The target is the tail terminator from Terapinvirus, or possibly one domain of it.

Target sequence: MTEAVVDIEFPMELSNELLDSILVTAFDGDVGGSNYWLAGAEVSIDRKDTGGPYSYTRWVAVDIKYTDSGSEEPEDEDDELHEFRLDAEAIARGLRTVIKRKREDGKPSDRAKHVLEALVTNDGGMIDADDADLIVQYAVFGKAVFG

Starting binder: RRRFDVDALFARIQFLFHYIYEYDEDDLAFLERVADRAIRKAEEEAADDDDDARRIRGLREFVAKIIRRRAARARR

Every structure and binding effect described here is predicted by computation, not measured.

## Round 1

Q: Does predicted binding get worse or better with H18A/E22R/R33Y?

A: Much worse, most likely. In the starting design, the first incumbent, binder His18 rests on target Phe10, Arg33 forms a salt bridge with target Glu117, and loop residue Glu22 has no steady partner. The variant cannot be placed confidently. Losing the salt bridge may matter, but no substitution is isolated.

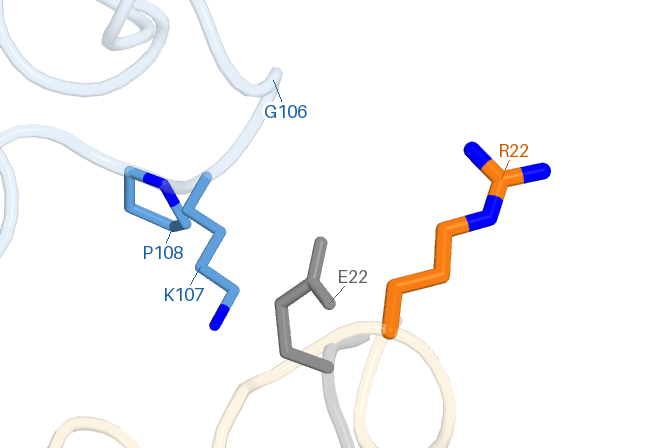
E22R on the earlier pose near target Lys107 and Pro108, with the old side chain gray, the new orange and target residues blue. Each close-up shows one of several predicted models, with close polar atoms joined by dashes; some don't hold up in repeat predictions, and the text doesn't count them.

## Round 2

Q: What verdict describes the predicted binding effect of R1S?

A: None. Neither arginine nor serine at the binder's N-terminus holds a steady target contact. The incumbent stays.

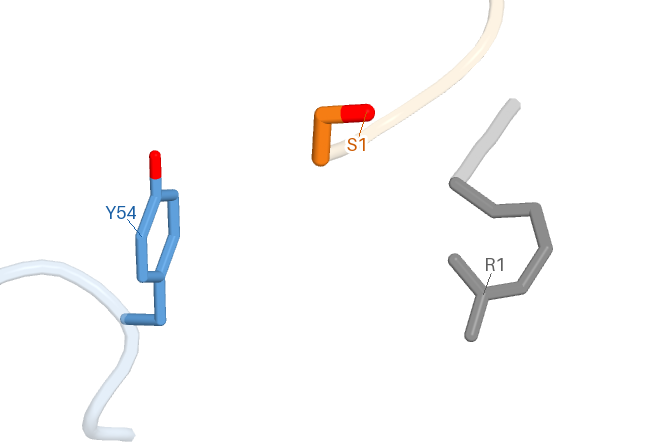
R1S near target Tyr54.

## Round 3

Q: After L16V, how well is the binder expected to bind?

A: Probably far less well than before. Leu16, in binder helix 1, packs against target Leu116 and Val120, while valine reaches only Leu116. The shorter side chain plausibly leaves this hydrophobic patch underfilled, and the substitution is dropped.

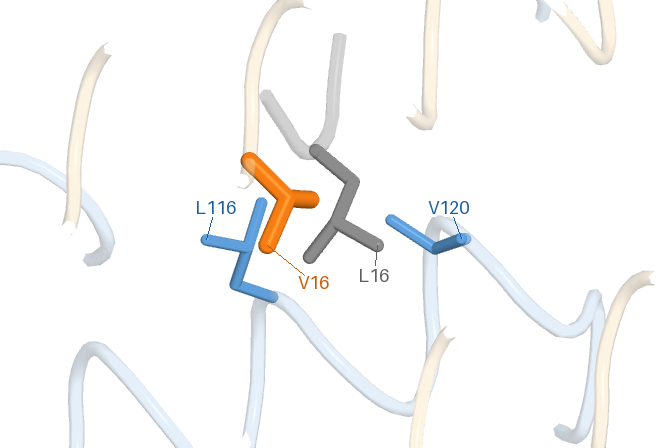
L16V with target Leu116 and Val120.

## Round 4

Q: Does R76Q make predicted binding worse or better?

A: Most likely neither. The binder's last residue has no lasting target contact, charged or neutral. The incumbent stands.

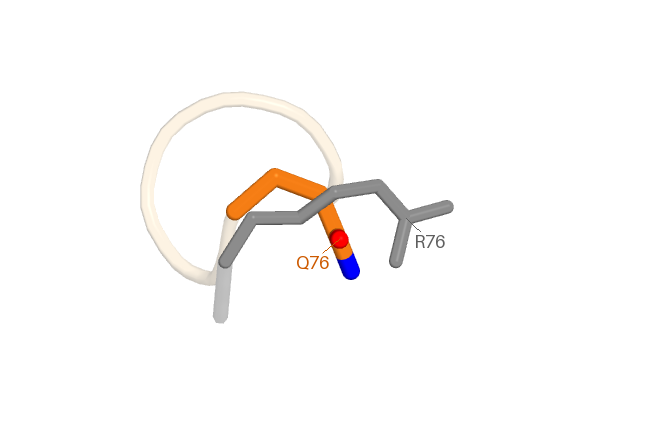
R76Q, with no target residue near enough to draw.

## Round 5

Q: What is the predicted effect of Q14D/E22R/K41L on binding?

A: Decline. Binder position 14 loses target Phe10, and position 22 remains unengaged. In helix 2, Lys41 hydrogen-bonds to the backbone of target Thr121 and Asn122; leucine has no side-chain donor and only grazes Thr121. The pose shifts, and either loss could contribute. The incumbent stays.

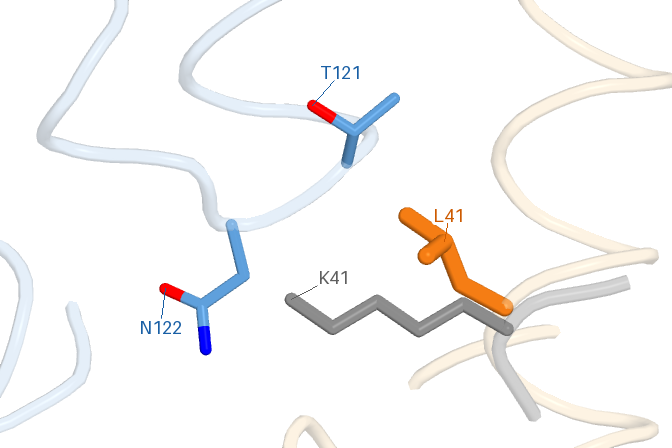
K41L with target Thr121 and Asn122.

## Round 6

Q: How well is the binder predicted to bind after Y23P?

A: Probably better than before. Tyr23, in the loop between binder helices 1 and 2, has no steady contact, and proline only brushes target Lys107. But the pose shifts: binder Tyr19 gains a hydrogen bond to target Ile99's backbone and packs against target Pro108 and Leu116. Proline may stiffen the loop in a shape that seats Tyr19. This variant becomes the incumbent.

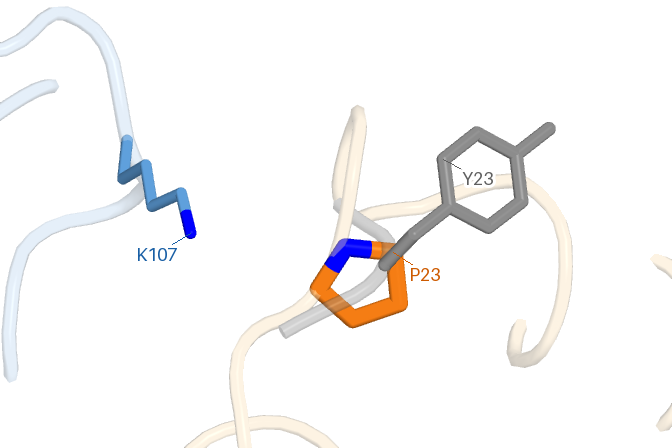
Y23P beside target Lys107.

## Round 7

Q: Is binding expected to get worse or better with Y19H?

A: Much worse, most likely. Histidine at this helix 1 position still touches target Ile99, but loses tyrosine's backbone hydrogen bond and its packing on target Pro108 and Leu116. The smaller, more polar ring seems unable to span the site. Tyr19 stays.

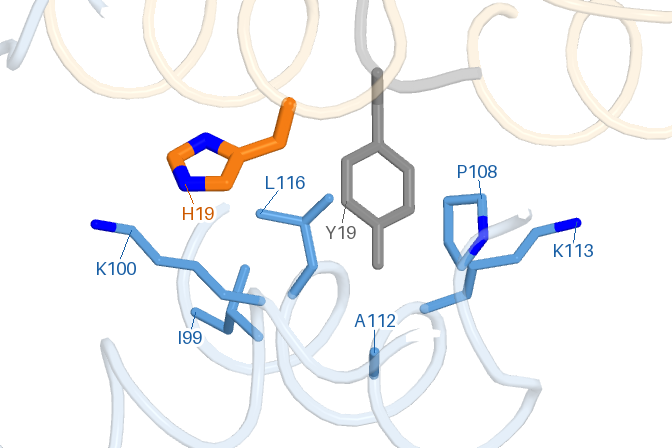
Y19H with target Ile99, Pro108 and Leu116.

## Round 8

Q: Which word sums up the predicted binding change from Y19P/A38G/K41E?

A: Decline, and a steep one. No reliable pose emerges. Besides removing binder Tyr19, the variant strips Ala38's methyl from target Val120 and Thr121 and replaces Lys41's hydrogen-bond donor with an acid. Proline and glycine also tend to destabilize helices. Any of these could be responsible; none is kept.

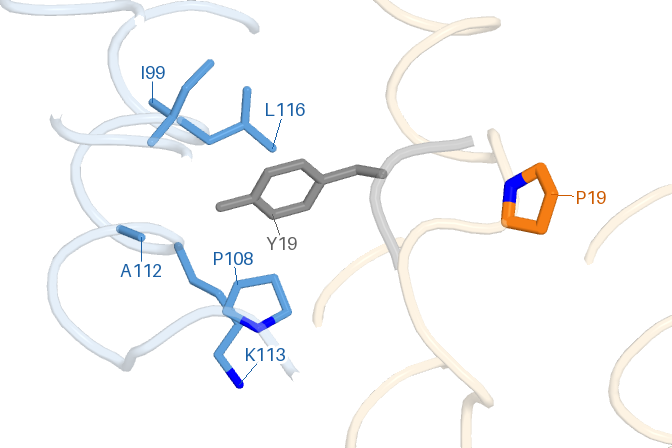
Y19P on the earlier pose, near target Ile99, Pro108 and Leu116.

## Round 9

Q: After Y19I/F30S/R37W, how does predicted binding compare?

A: It is probably far weaker. Binder Tyr19 goes again, along with Phe30, which lies against target Lys113, and Arg37, which pairs with target Glu117 and Asp123. Serine offers little packing surface and tryptophan no charge. With the variant's placement uncertain, blame cannot be divided. The incumbent remains.

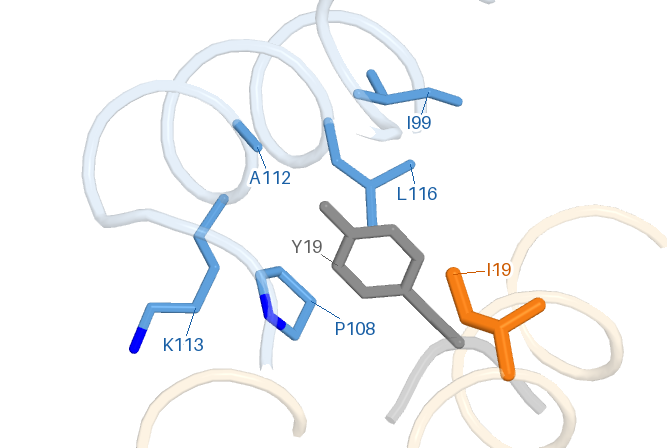
Y19I on the earlier pose, near target Ile99, Pro108 and Leu116.

## Round 10

Q: Does predicted binding get worse or better with R12F/D24Y/R37H?

A: Much worse, most likely. Binder Phe12 keeps arginine's contact with target Val120 and adds target Phe10 and Met12, while Tyr24 packs on target Lys107. However, His37 loses the salt bridges to target Glu117 and Asp123, and the pose moves. The added packing may not repay the lost charge pairing. The variant is dropped.

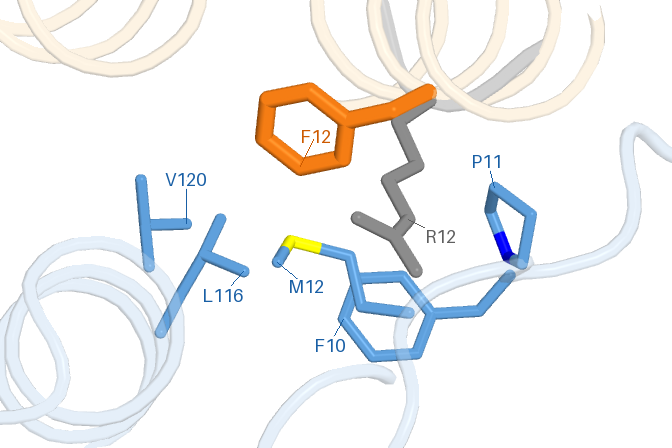
R12F with target Phe10, Met12 and Val120, the old binder overlaid on the new pose.

## Round 11

Q: What is I13V/Y21P/D27E predicted to do to binding?

A: Weaken. Binder positions 13 and 21 lose faint contacts with target Val120 and Lys107, respectively. In helix 2, Asp27's salt bridge to target Lys107 gives way to a glancing glutamate contact. That loss or the added loop proline may contribute. The incumbent holds.

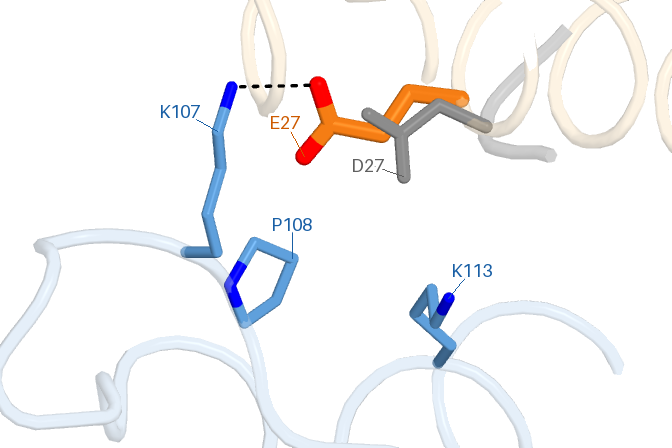
D27E with target Lys107, Pro108 and Lys113.

## Round 12

Q: How well should the binder bind after P23A, by prediction?

A: Probably far less well than before. Proline's light touch on target Lys107 disappears, as does the hydrogen bond from binder Glu22's backbone to that lysine. Since proline outperforms both tyrosine and alanine here, its backbone constraint looks more important than mere removal of bulk. Pro23 stays.

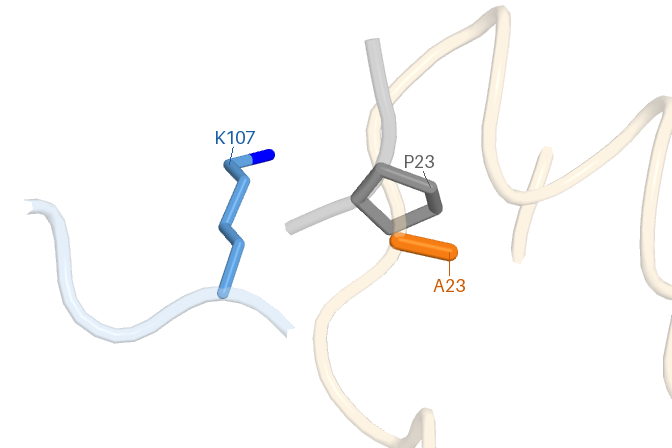
P23A beside target Lys107.

## Round 13

Q: Does F30L make predicted binding worse or better?

A: Much worse, most likely. Leucine in binder helix 2 still packs on target Lys113, but binder Ile20 loses target Pro108 and Glu22 loses its backbone hydrogen bond to target Lys107. The aromatic ring may brace the nearby loop, though the contacts explain the drop only partly. Phe30 stays.

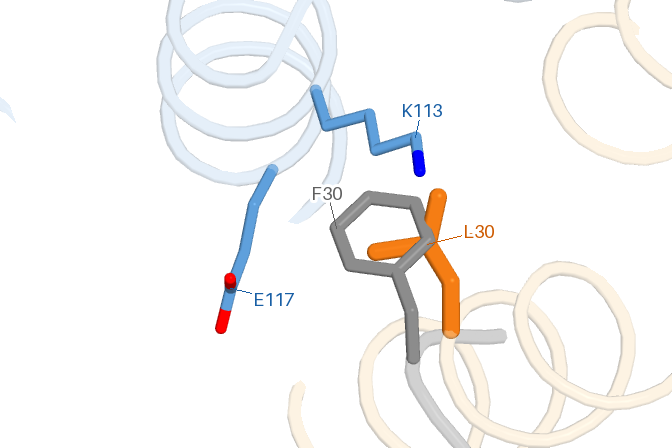
F30L with target Lys113 and Glu117.

## Round 14

Q: What verdict describes the predicted binding effect of L16F/R37K/A38N?

A: Decline, by a wide margin. Binder Phe16 gains packing on target Leu116 and Val120, but neighboring Phe15 loses target Ile99 and Leu116. Lys37 pairs with target Glu117 but not Asp123, and Asn38 trades alanine's packing for a hydrogen bond to target Thr121. Crowding or lost charge pairing could explain this. Nothing carries forward.

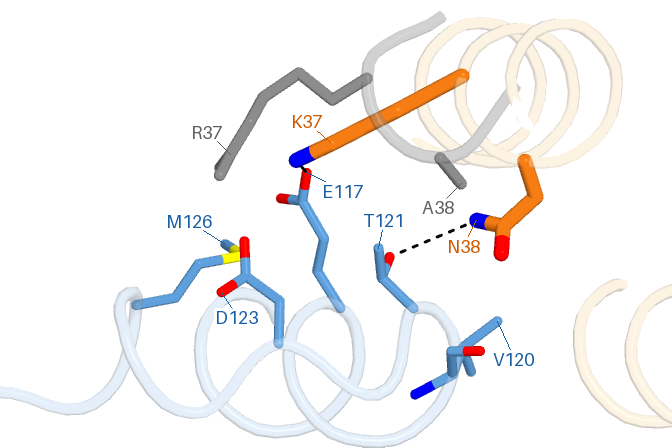
R37K/A38N with target Glu117, Val120, Thr121 and Asp123.

## Round 15

Q: After R1S/R2P/A47R, how well is the binder expected to bind?

A: Probably better than before. At the previously unengaged binder N-terminus, Ser1 skims target Tyr54 and Pro2 skims target Glu17; position 47, in a loop, still lacks a partner. Elsewhere, binder Arg12 gains target Asn122, Phe30 gains Leu116 and Arg37 gains Met126. Binder Glu22's backbone hydrogen bond goes, so it appears dispensable. The benefit may be indirect, and R1S alone was neutral earlier. This variant becomes the incumbent.

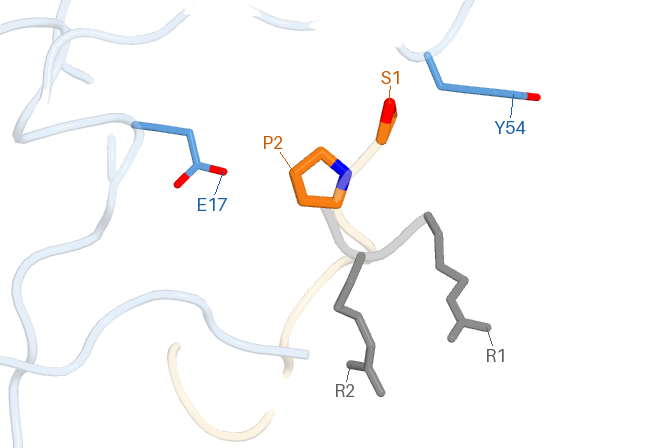
R1S/R2P with target Glu17 and Tyr54, the old binder overlaid on the new pose.

## Round 16

Q: Is predicted binding worse or better with H18A/D27E/R76Q?

A: Much worse, most likely. Binder positions 18 and 76 have no steady contacts before or after, and Glu27 preserves the salt bridge to target Lys107. Packing shifts elsewhere, with binder Ala11 losing target Pro11 and Arg37 losing target Met126, but this hardly explains so large a drop. The incumbent stays.

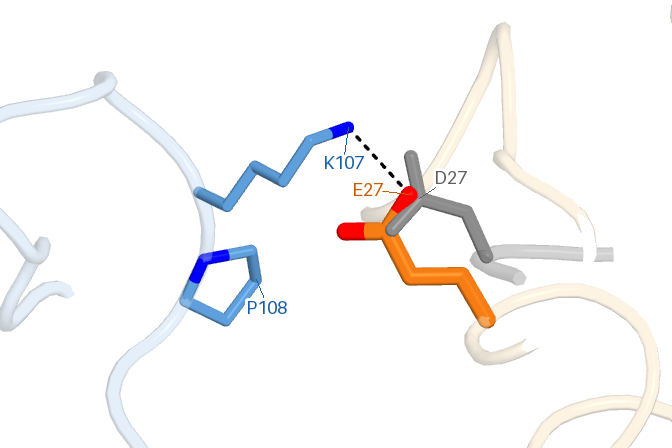
D27E with target Lys107 and Pro108.

## Round 17

Q: Which word captures the predicted effect of R12K/R37E/A38L on binding?

A: Decline. Binder Lys12 loses target Val120 and Asn122, Glu37 forfeits the salt bridges to target Glu117 and Asp123, and Leu38 keeps target Val120 but not Thr121. The pose shifts, perhaps through charge repulsion or leucine's bulk. The variant is dropped.

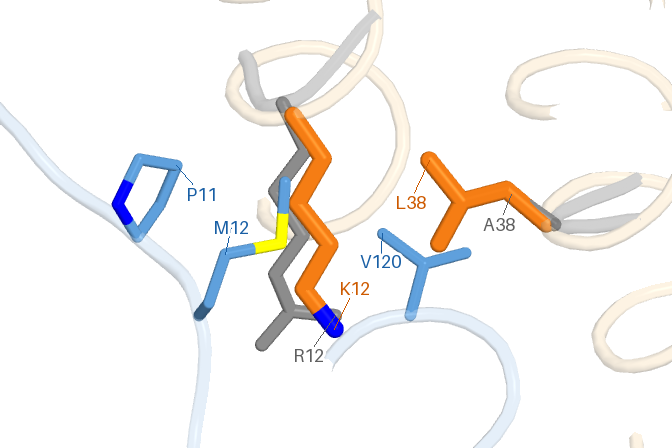
R12K/A38L with target Pro11, Met12 and Val120, the old binder overlaid on the new pose.

## The resulting design

The best design, from round 15, carries R1S/R2P/Y23P/A47R. It is predicted to bind better than the start, with a confidently modelled interface.

Final binder: SPRFDVDALFARIQFLFHYIYEPDEDDLAFLERVADRAIRKAEEEARDDDDDARRIRGLREFVAKIIRRRAARARR

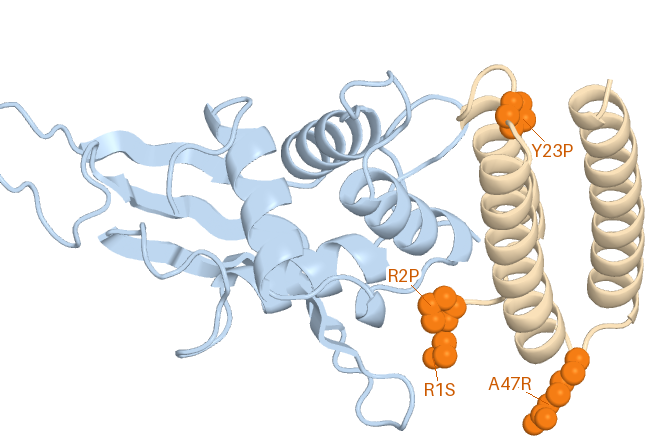
The final complex, with the target pale blue, the binder pale orange and the changed side chains as orange spheres.

## What this target wants

The predictions favor hydrophobic coverage of target Ile99, Pro108, Leu116 and Val120. Single substitutions support binder Leu16, Tyr19 with its hydrogen bond, aromatic Phe30 against target Lys113, and Pro23 in the loop. Binder Phe15, Ile20 and Val34 also pack across this face but are never varied.

Around that core, the models favor complementary charges: binder Asp24 and Asp27 toward target Lys107, and Arg33 and Arg37 toward target Glu117, with Arg37 also reaching Asp123. They likewise favor the binder's long Arg12, small Ala38 and Lys41 as a donor to the target backbone. These preferences are less certain, since they rest on combined substitutions.

The predictions argue against shrinking binder positions 16, 19 or 30, giving up Pro23, or replacing Arg37. Even conservative swaps can be costly, and new contacts alone do not ensure better predicted binding.